# Refining a minibinder against a Geomonas DUF4160 protein

The target is a DUF4160 domain-containing protein from Geomonas, possibly one domain of a longer chain.

Target sequence: MPIISMFFGVIVYMFSHEEKGPSPPHVHAAYGDDYAIFSIQDGVLLEGKLPENKQILVQAWIEIHKEDLQADWCLAVSGQTPLPIKPLD

The binder is a 70-residue minibinder with two helices.

Starting sequence: QEEEEEEEDIEEIIRGLKLLAKLAKLLAELIADARDGGDGDAEEEIRVLPRIIIILYPKVIAKIKKRKAA

The two are predicted to dock like this:
Amino acid sequence: MPIISMFFGVIVYMFSHEEKGPSPPHVHAAYGDDYAIFSIQDGVLLEGKLPENKQILVQAWIEIHKEDLQADWCLAVSGQTPLPIKPLD
Amino acid sequence: QEEEEEEEDIEEIIRGLKLLAKLAKLLAELIADARDGGDGDAEEEIRVLPRIIIILYPKVIAKIKKRKAA
């Protein structure tokens, strides 16, 4: 399960679950004991939760790097390792 | 087709503006807390948030300009 970025204590990772059926392009984010899934296309929180400040940061990160995230999603669904993406810094 | 794409562009612009507003609010709150004697734990966020806004703002503006030109 590849980690594609880390910032402000948030770990962002991506894996494909296309065998389990269709799902929107998404990323997983972990912060301490909290876990969430965000849509790449519109940044919507799909599952779970993070503290509000961290959710805002993840959503901003997604919007900044949307094109790279879409490319990484294509790699992941084709069985390849997604590339790391520049963190918020 | 063309109407659907335009509506998605409008939603994207609104989402970007709302996100910019949330980032600005967060930054203002962190600065206010630091000024009032906060512990300074948010120092890195205060440093980085303006850069995030600077990067994100032109992306939202570009979408507005693209819509206007169409």

The site centres on a helical stretch of the target, with nonpolar I56, L57, A60 and I64 among polar N53, K54, Q59, E63, K66 and E67. Target loops add F8, Q41, D42, L88 and D89. All structures and outcomes here are computed predictions, and real binding may differ.

Each round edits the parent sequence, meaning the best design so far, and only an improvement replaces it. Residues belong to the binder unless marked as the target's.

## Contacts along both binder helices

Round 1 changes L to A at position 19, E to L at 44 and L to R at 56. L19 rests on target Q59 and A60, E44 on target F8, and L56 on target E63. Of the two sequences, the better predicted binder is the parent, by far. The variant cannot be placed reliably, perhaps because replacing both leucines weakens packing on both helices at once.

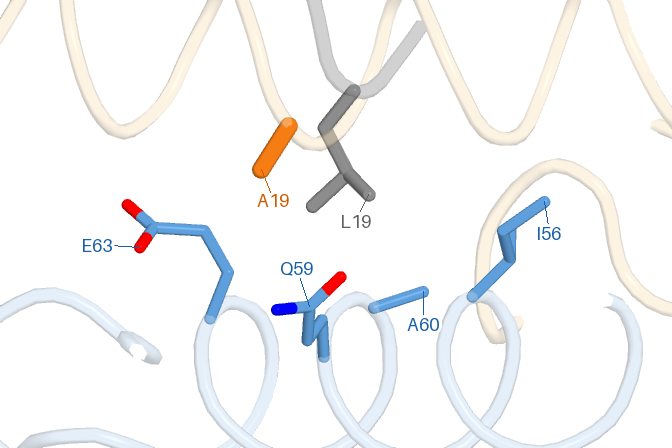
L to A at position 19, with the variant laid onto the parent's pose, shows the old side chain in gray, the new in orange, and target I56, Q59, A60 and E63 in blue. In every panel, a dashed line is a polar contact in that particular model; the text follows the consensus of the predictions, so the two can differ.

Round 2 changes E to W at position 12, K to V at 22 and L to D at 26. E12 forms a salt bridge with target K66 while lying near the like-charged target E63; K22 touches target I56, and L26 target N53. With these edits, we see much looser predicted binding. No dependable pose emerges. Aspartate may be too short and too costly to shield from water to take leucine's place, though any of the edits could be responsible.

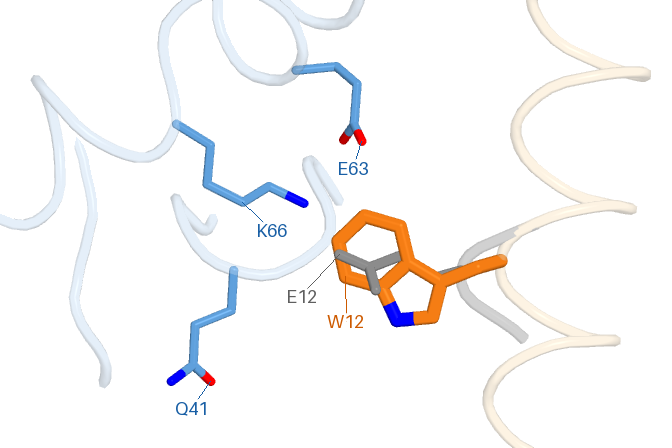
E to W at position 12, with target Q41, E63 and K66.

Round 3 combines E to W at position 12 with L to A at 26 and E to L at 45. E12 and L26 sit as just described, while E45 lies against target F8 and forms a salt bridge with target K54. In the prediction, this looks like a long step backward. The binder's placement is uncertain, plausibly because both target lysines lose their acidic partners.

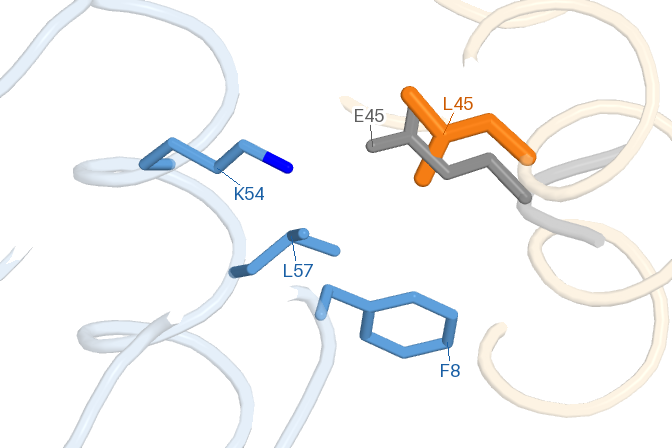
E to L at position 45, with target F8, K54 and L57.

## The outer surface and the approach to target F8

Round 4 changes E to A at position 7 in the first helix, and G to R at 40 and D to R at 41 in the second. None of these residues steadily touches the target. Between parent and variant, neither is the better predicted binder. The new side chains also make no lasting contact, which probably explains why so large a shift in charge matters so little.

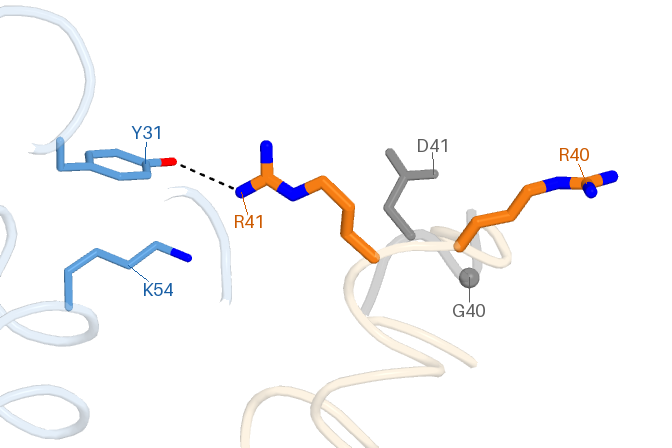
D to R at position 41 and G to R at 40, with target Y31 and K54 and the old binder laid onto the new pose.

Round 5 changes E to Y at position 45, V to L at 48 and L to P at 56. E45 pairs with target K54, V48 sits against target F8 and D89, and L56 meets target E63. If we introduce these edits, we can expect far weaker binding. There is no trustworthy pose to inspect. Proline lacks the backbone hydrogen a helix needs and may distort the second helix, while tyrosine cannot keep the salt bridge.

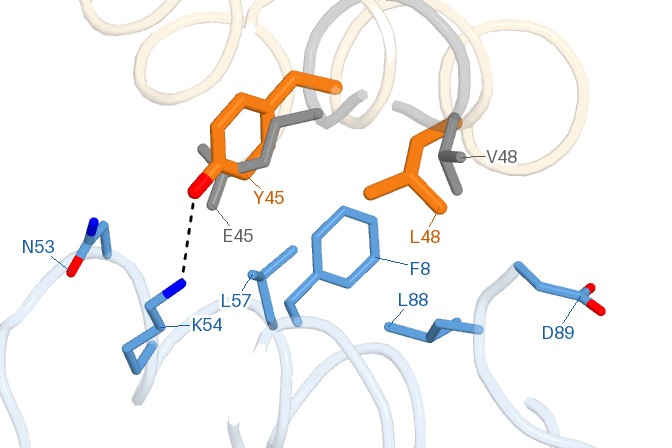
V to L at position 48 and E to Y at 45, with target F8, N53, K54, L57, L88 and D89.

Round 6 changes E to R at position 2, E to D at 29 and V to T at 48. Only V48 contacts the target, at F8 and D89. The computed result looks like a wash. T48 keeps those contacts, probably because threonine shares valine's branched shape, although R15 loses its hydrogen bond to the backbone of target D42.

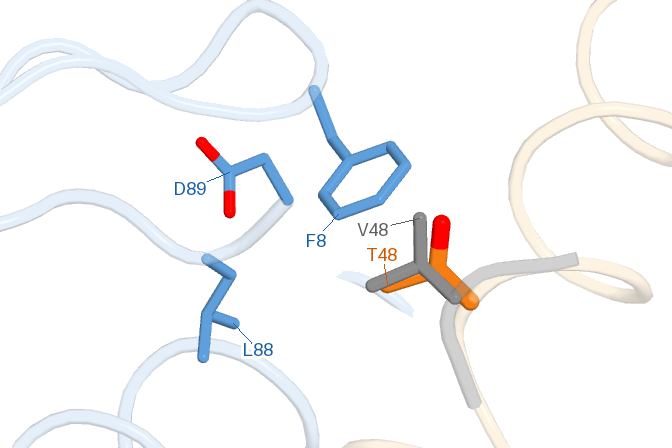
V to T at position 48, with target F8, L88 and D89.

## Across the target helix and the F8 loop

Round 7 changes L to Q at position 19, E to A at 45 and K to I at 63. L19 covers target Q59 and A60, E45 meets target F8 and K54, and K63 pairs with target E63, near target K66. The parent sequence is much the better predicted binder. The variant adopts a different pose, with Q19 touching target E63 and hydrogen bonding to its backbone, while A45 and I63 disengage. The new bond apparently cannot repay the lost packing and charge pairing.

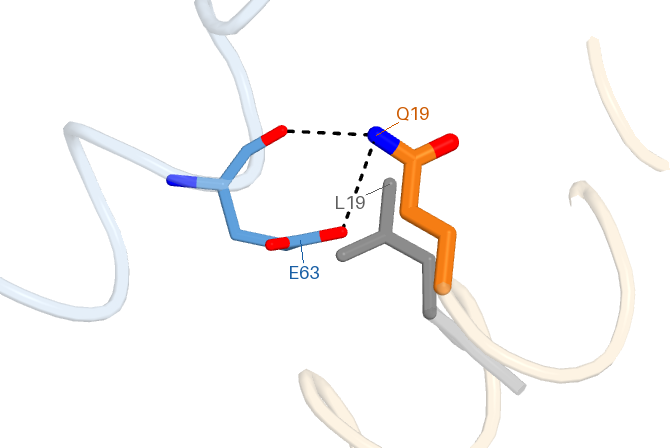
L to Q at position 19, with target E63 and the old binder laid onto the new pose.

Round 8 changes L to F at position 19, E to R at 44 and E to I at 45. L19 lies on target Q59 and A60, and both glutamates touch target F8. These edits give looser predicted binding. F19 additionally reaches target I56, R44 stays on target F8, and I45 meets target F8 and L57. However, the salt bridge to target K54 disappears and R15 leaves target D42, suggesting that extra packing does not make up for these polar links.

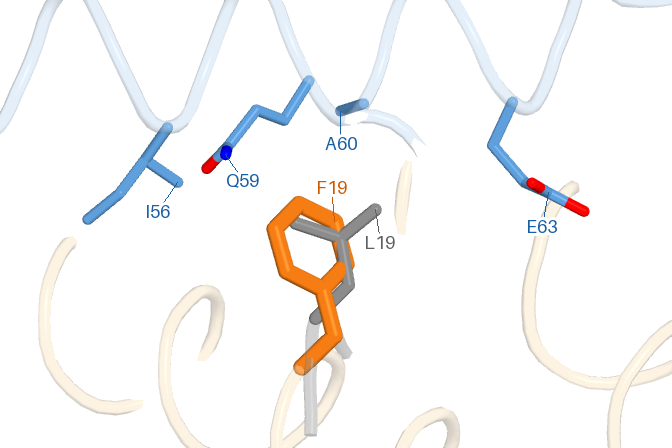
L to F at position 19, with target I56, Q59, A60 and E63.

Round 9 changes G to D at position 40, E to R at 44 and P to R at 58, all in the second helix. Only E44 touches the target, at F8. This looks like an improvement in predicted binding, and the variant becomes the parent sequence.

R44 remains on target F8, while D40 and R58 make no steady contact. Target E63 gains a salt bridge from R15, a hydrogen bond to its backbone from K59, and packing from L19, which leaves target A60. Replacing glycine and proline may steady the helix, but no single edit can take the credit.

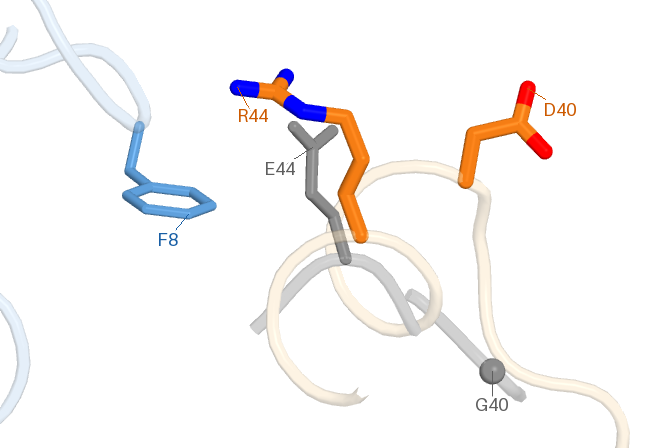
E to R at position 44 and G to D at 40, with target F8.

Round 10 changes L to M at position 26, D to R at 40 and I to M at 53. L26 now touches target N53 and L57, while the other two lie off the interface. Of the two sequences, the variant is the better predicted binder, and its edits carry forward. M26 keeps leucine's contacts and adds target I56, whereas R40 and M53 stay clear. Methionine's longer, flexible chain may fit this largely nonpolar patch better, though its effect is not isolated.

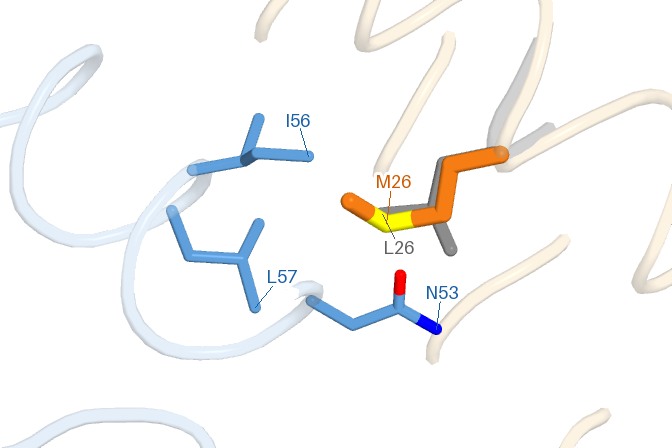
L to M at position 26, with target N53, I56 and L57.

## Around target E63 and the end of the target chain

Round 11 changes R to K at position 15, R to L at 51 and L to M at 56. R15 touches target D42 and pairs with target E63, R51 hydrogen bonds to the backbone of target D89, and L56 rests on target E63. With these edits, modelled binding loosens sharply.

K15 bonds to the backbone of target D42 but lacks the salt bridge, L51 loses contact, and M56 stays on target E63. K59 also loses its polar links to target I64 and E67. The arginines' reach and hydrogen bonding may help hold both helices in place.

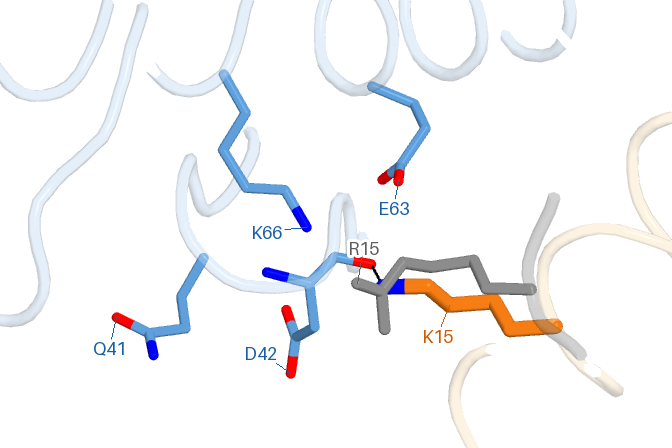
R to K at position 15, with target Q41, D42, E63 and K66.

Round 12 changes R to N at position 15, L to E at 49 and L to W at 56. R15 and L56 both meet target E63, and L49 grazes target L57. This looks like a major predicted setback. No clear pose is found. Asparagine cannot form a salt bridge, glutamate brings charge near a nonpolar residue, and tryptophan may crowd the interface.

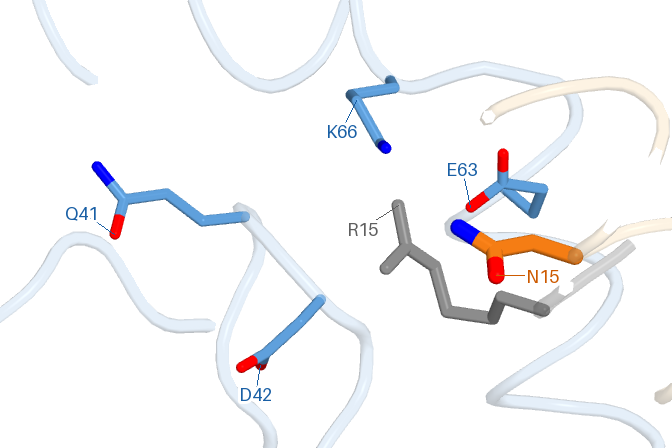
R to N at position 15, with target Q41, D42, E63 and K66.

Round 13 changes E to P at position 12, L to F at 19 and I to M at 52. E12 lies near target E63, L19 on target Q59 and E63, and I52 on target L88. The prediction strongly prefers the parent sequence.

P12 makes no contact, F19 keeps leucine's partners, and M52 adds target L57, A60 and I64. Meanwhile R15 loses packing against target E63, and L23 against target I56. Proline or the bulkier ring may disturb the first helix.

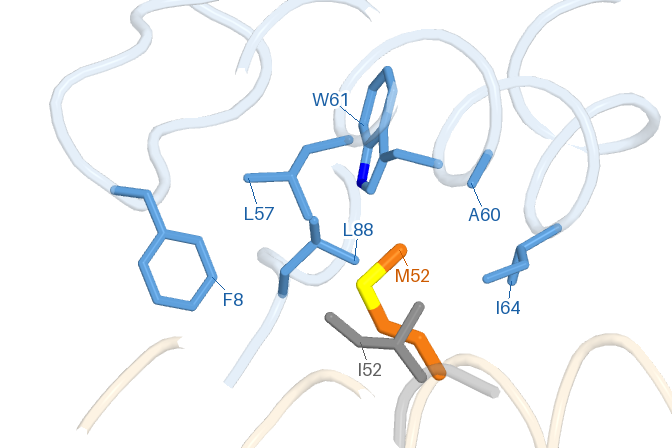
I to M at position 52, with target F8, L57, A60, W61, I64 and L88.

## The patch around target L57 and the binder's periphery

Round 14 changes M to Q at position 26, E to D at 45 and R to Y at 51. M26 covers target N53, I56 and L57, E45 meets target F8 and K54, and R51 bonds to target D89. If we make these edits, we see weaker predicted binding. Q26 retains only target N53, D45 retains only target F8, and Y51 disengages. Glutamine is probably too polar for the patch, and aspartate too short for the salt bridge.

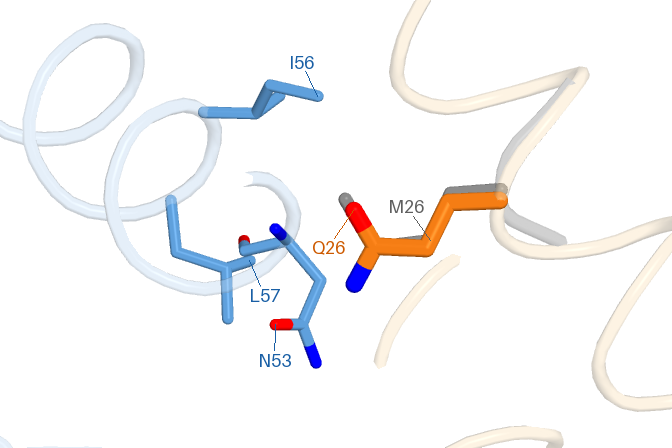
M to Q at position 26, with target N53, I56 and L57.

Round 15 changes Q to S at position 1, L to V at 49 and R to L at 67. L49 only brushes target L57, and the others, near the binder's ends, have no steady partner. This looks like a gain in predicted binding, so the variant becomes the parent sequence. V49 touches target L57 just as lightly, and S1 and L67 remain free. The contacts do not explain the gain.

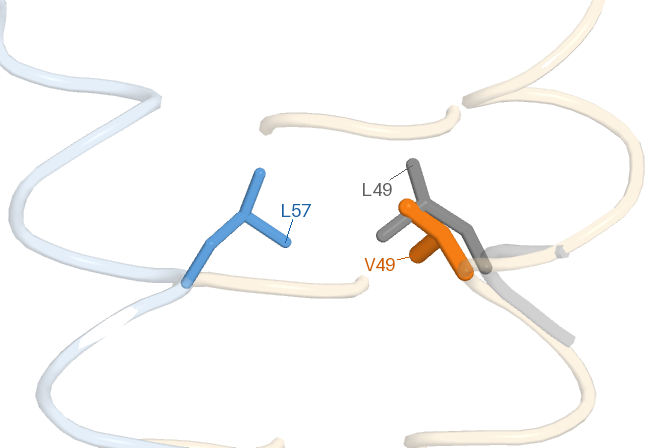
L to V at position 49, with target L57.

Round 16 changes A to L at position 42, E to N at 45 and I to M at 52. A42 is off the interface, E45 meets target F8 and K54, and I52 touches target L88. Of the two, the parent sequence is expected to bind better.

L42 stays clear, and M52 again spreads onto target L57, A60 and I64. N45 keeps target F8 but loses the salt bridge, and R51 loses its bond to target D89. Those polar losses may outweigh the broader packing.

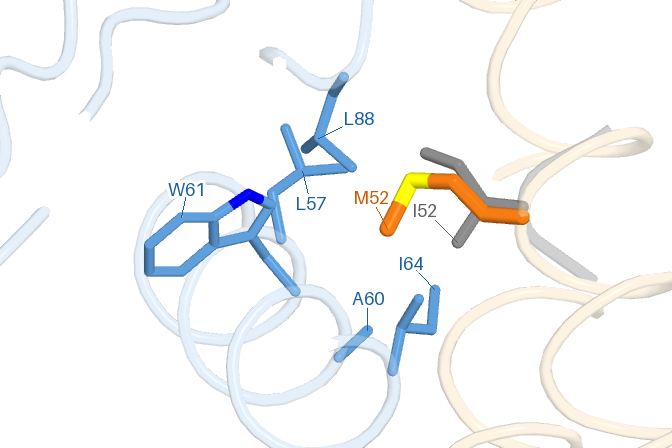
I to M at position 52, with target L57, A60, W61, I64 and L88.

Round 17 changes E to D at position 29 and R to G at 35 in the first helix, and I to Q at 61 in the second. None has a lasting target contact. With these edits, predicted binding holds steady, and the parent sequence stays. The replacements do not engage the target either, which likely accounts for the tolerance.

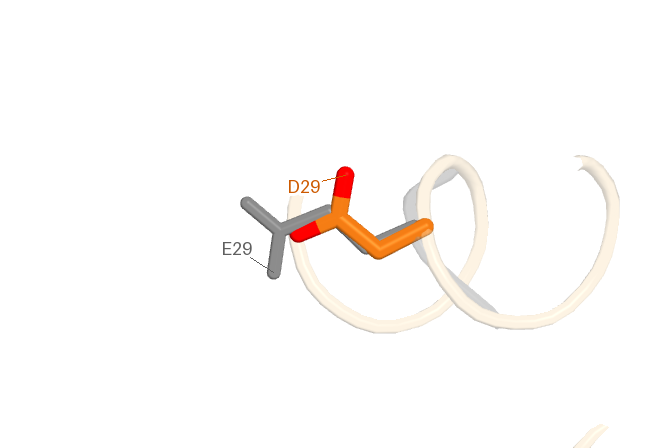
E to D at position 29, with no target residue near enough to draw.

Round 18 changes E to A at position 4, K to L at 22 and I to Q at 61. Only K22 meets the target, at I56. The prediction looks like a draw, so nothing carries forward. L22 also rests on target I56, suggesting that lysine's hydrocarbon stem matters more here than its charge.

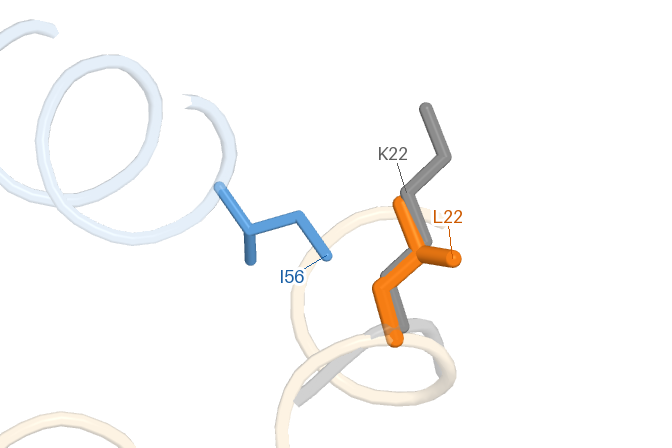
K to L at position 22, with target I56.

Round 19 changes E to L at position 45, I to Q at 52 and L to E at 56. E45 meets target F8 and K54, I52 target L88, and L56 target E63. The parent sequence is by far the better predicted binder. The variant finds no convincing pose. It gives up a salt bridge, puts a polar group by target L88 and probably sets E56 against the like-charged target E63, any of which could hurt.

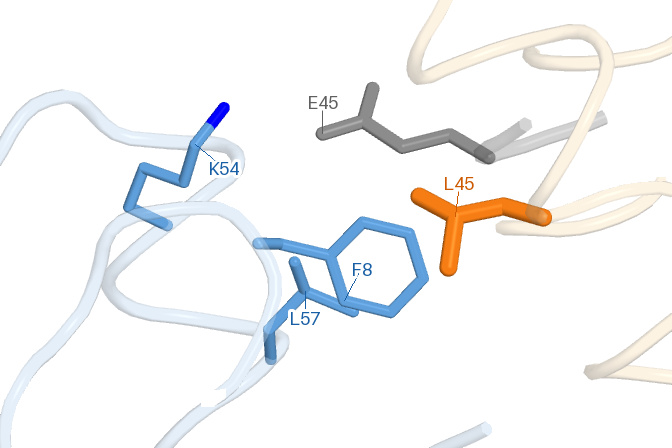
E to L at position 45, with target F8, K54 and L57.

## The whole interface

The best design comes from round 15 and is predicted to bind far better than the start. It carries S1, M26, R40, R44, V49, M53, R58 and L67.

Final sequence: SEEEEEEEDIEEIIRGLKLLAKLAKMLAELIADARDGGDRDAEREIRVVPRIMIILYRKVIAKIKKLKAA

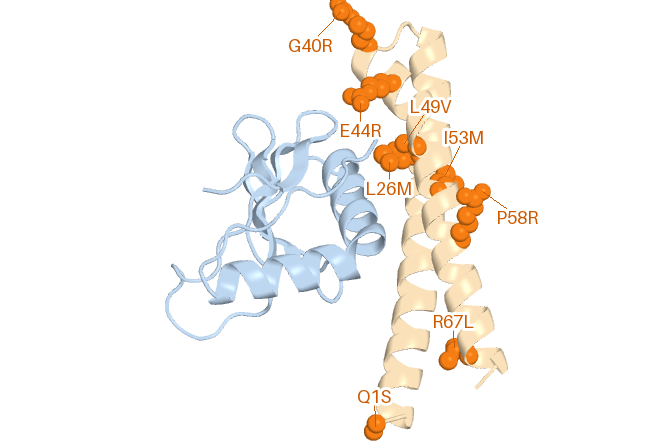
The final complex, with the target in pale blue, the binder in pale orange and side chains that differ from the start as orange spheres.

Because edits always come in groups, each position's role is an inference. The predictions favor medium-sized nonpolar side chains along the target helix: L19 on target Q59 and E63, L23 on target I56, M26 across target N53, I56 and L57, I55 on target I64, and L56 on target E63. Nearby, I52 covers target L88, while R44 and V48 meet target F8. Position 48 also accepts threonine, and position 22 takes lysine or leucine.

Around this packing, the predictions favor charged side chains with enough reach: E45 for target K54, R15 for target E63, K59 for target E67, and R51 for the backbone of target D89. They disfavor designs that replace E45, R15, L19, I52 or L56, put a polar residue at position 26, or introduce proline into either helix. Broader packing does not pay in these predictions when it comes at the cost of the polar links.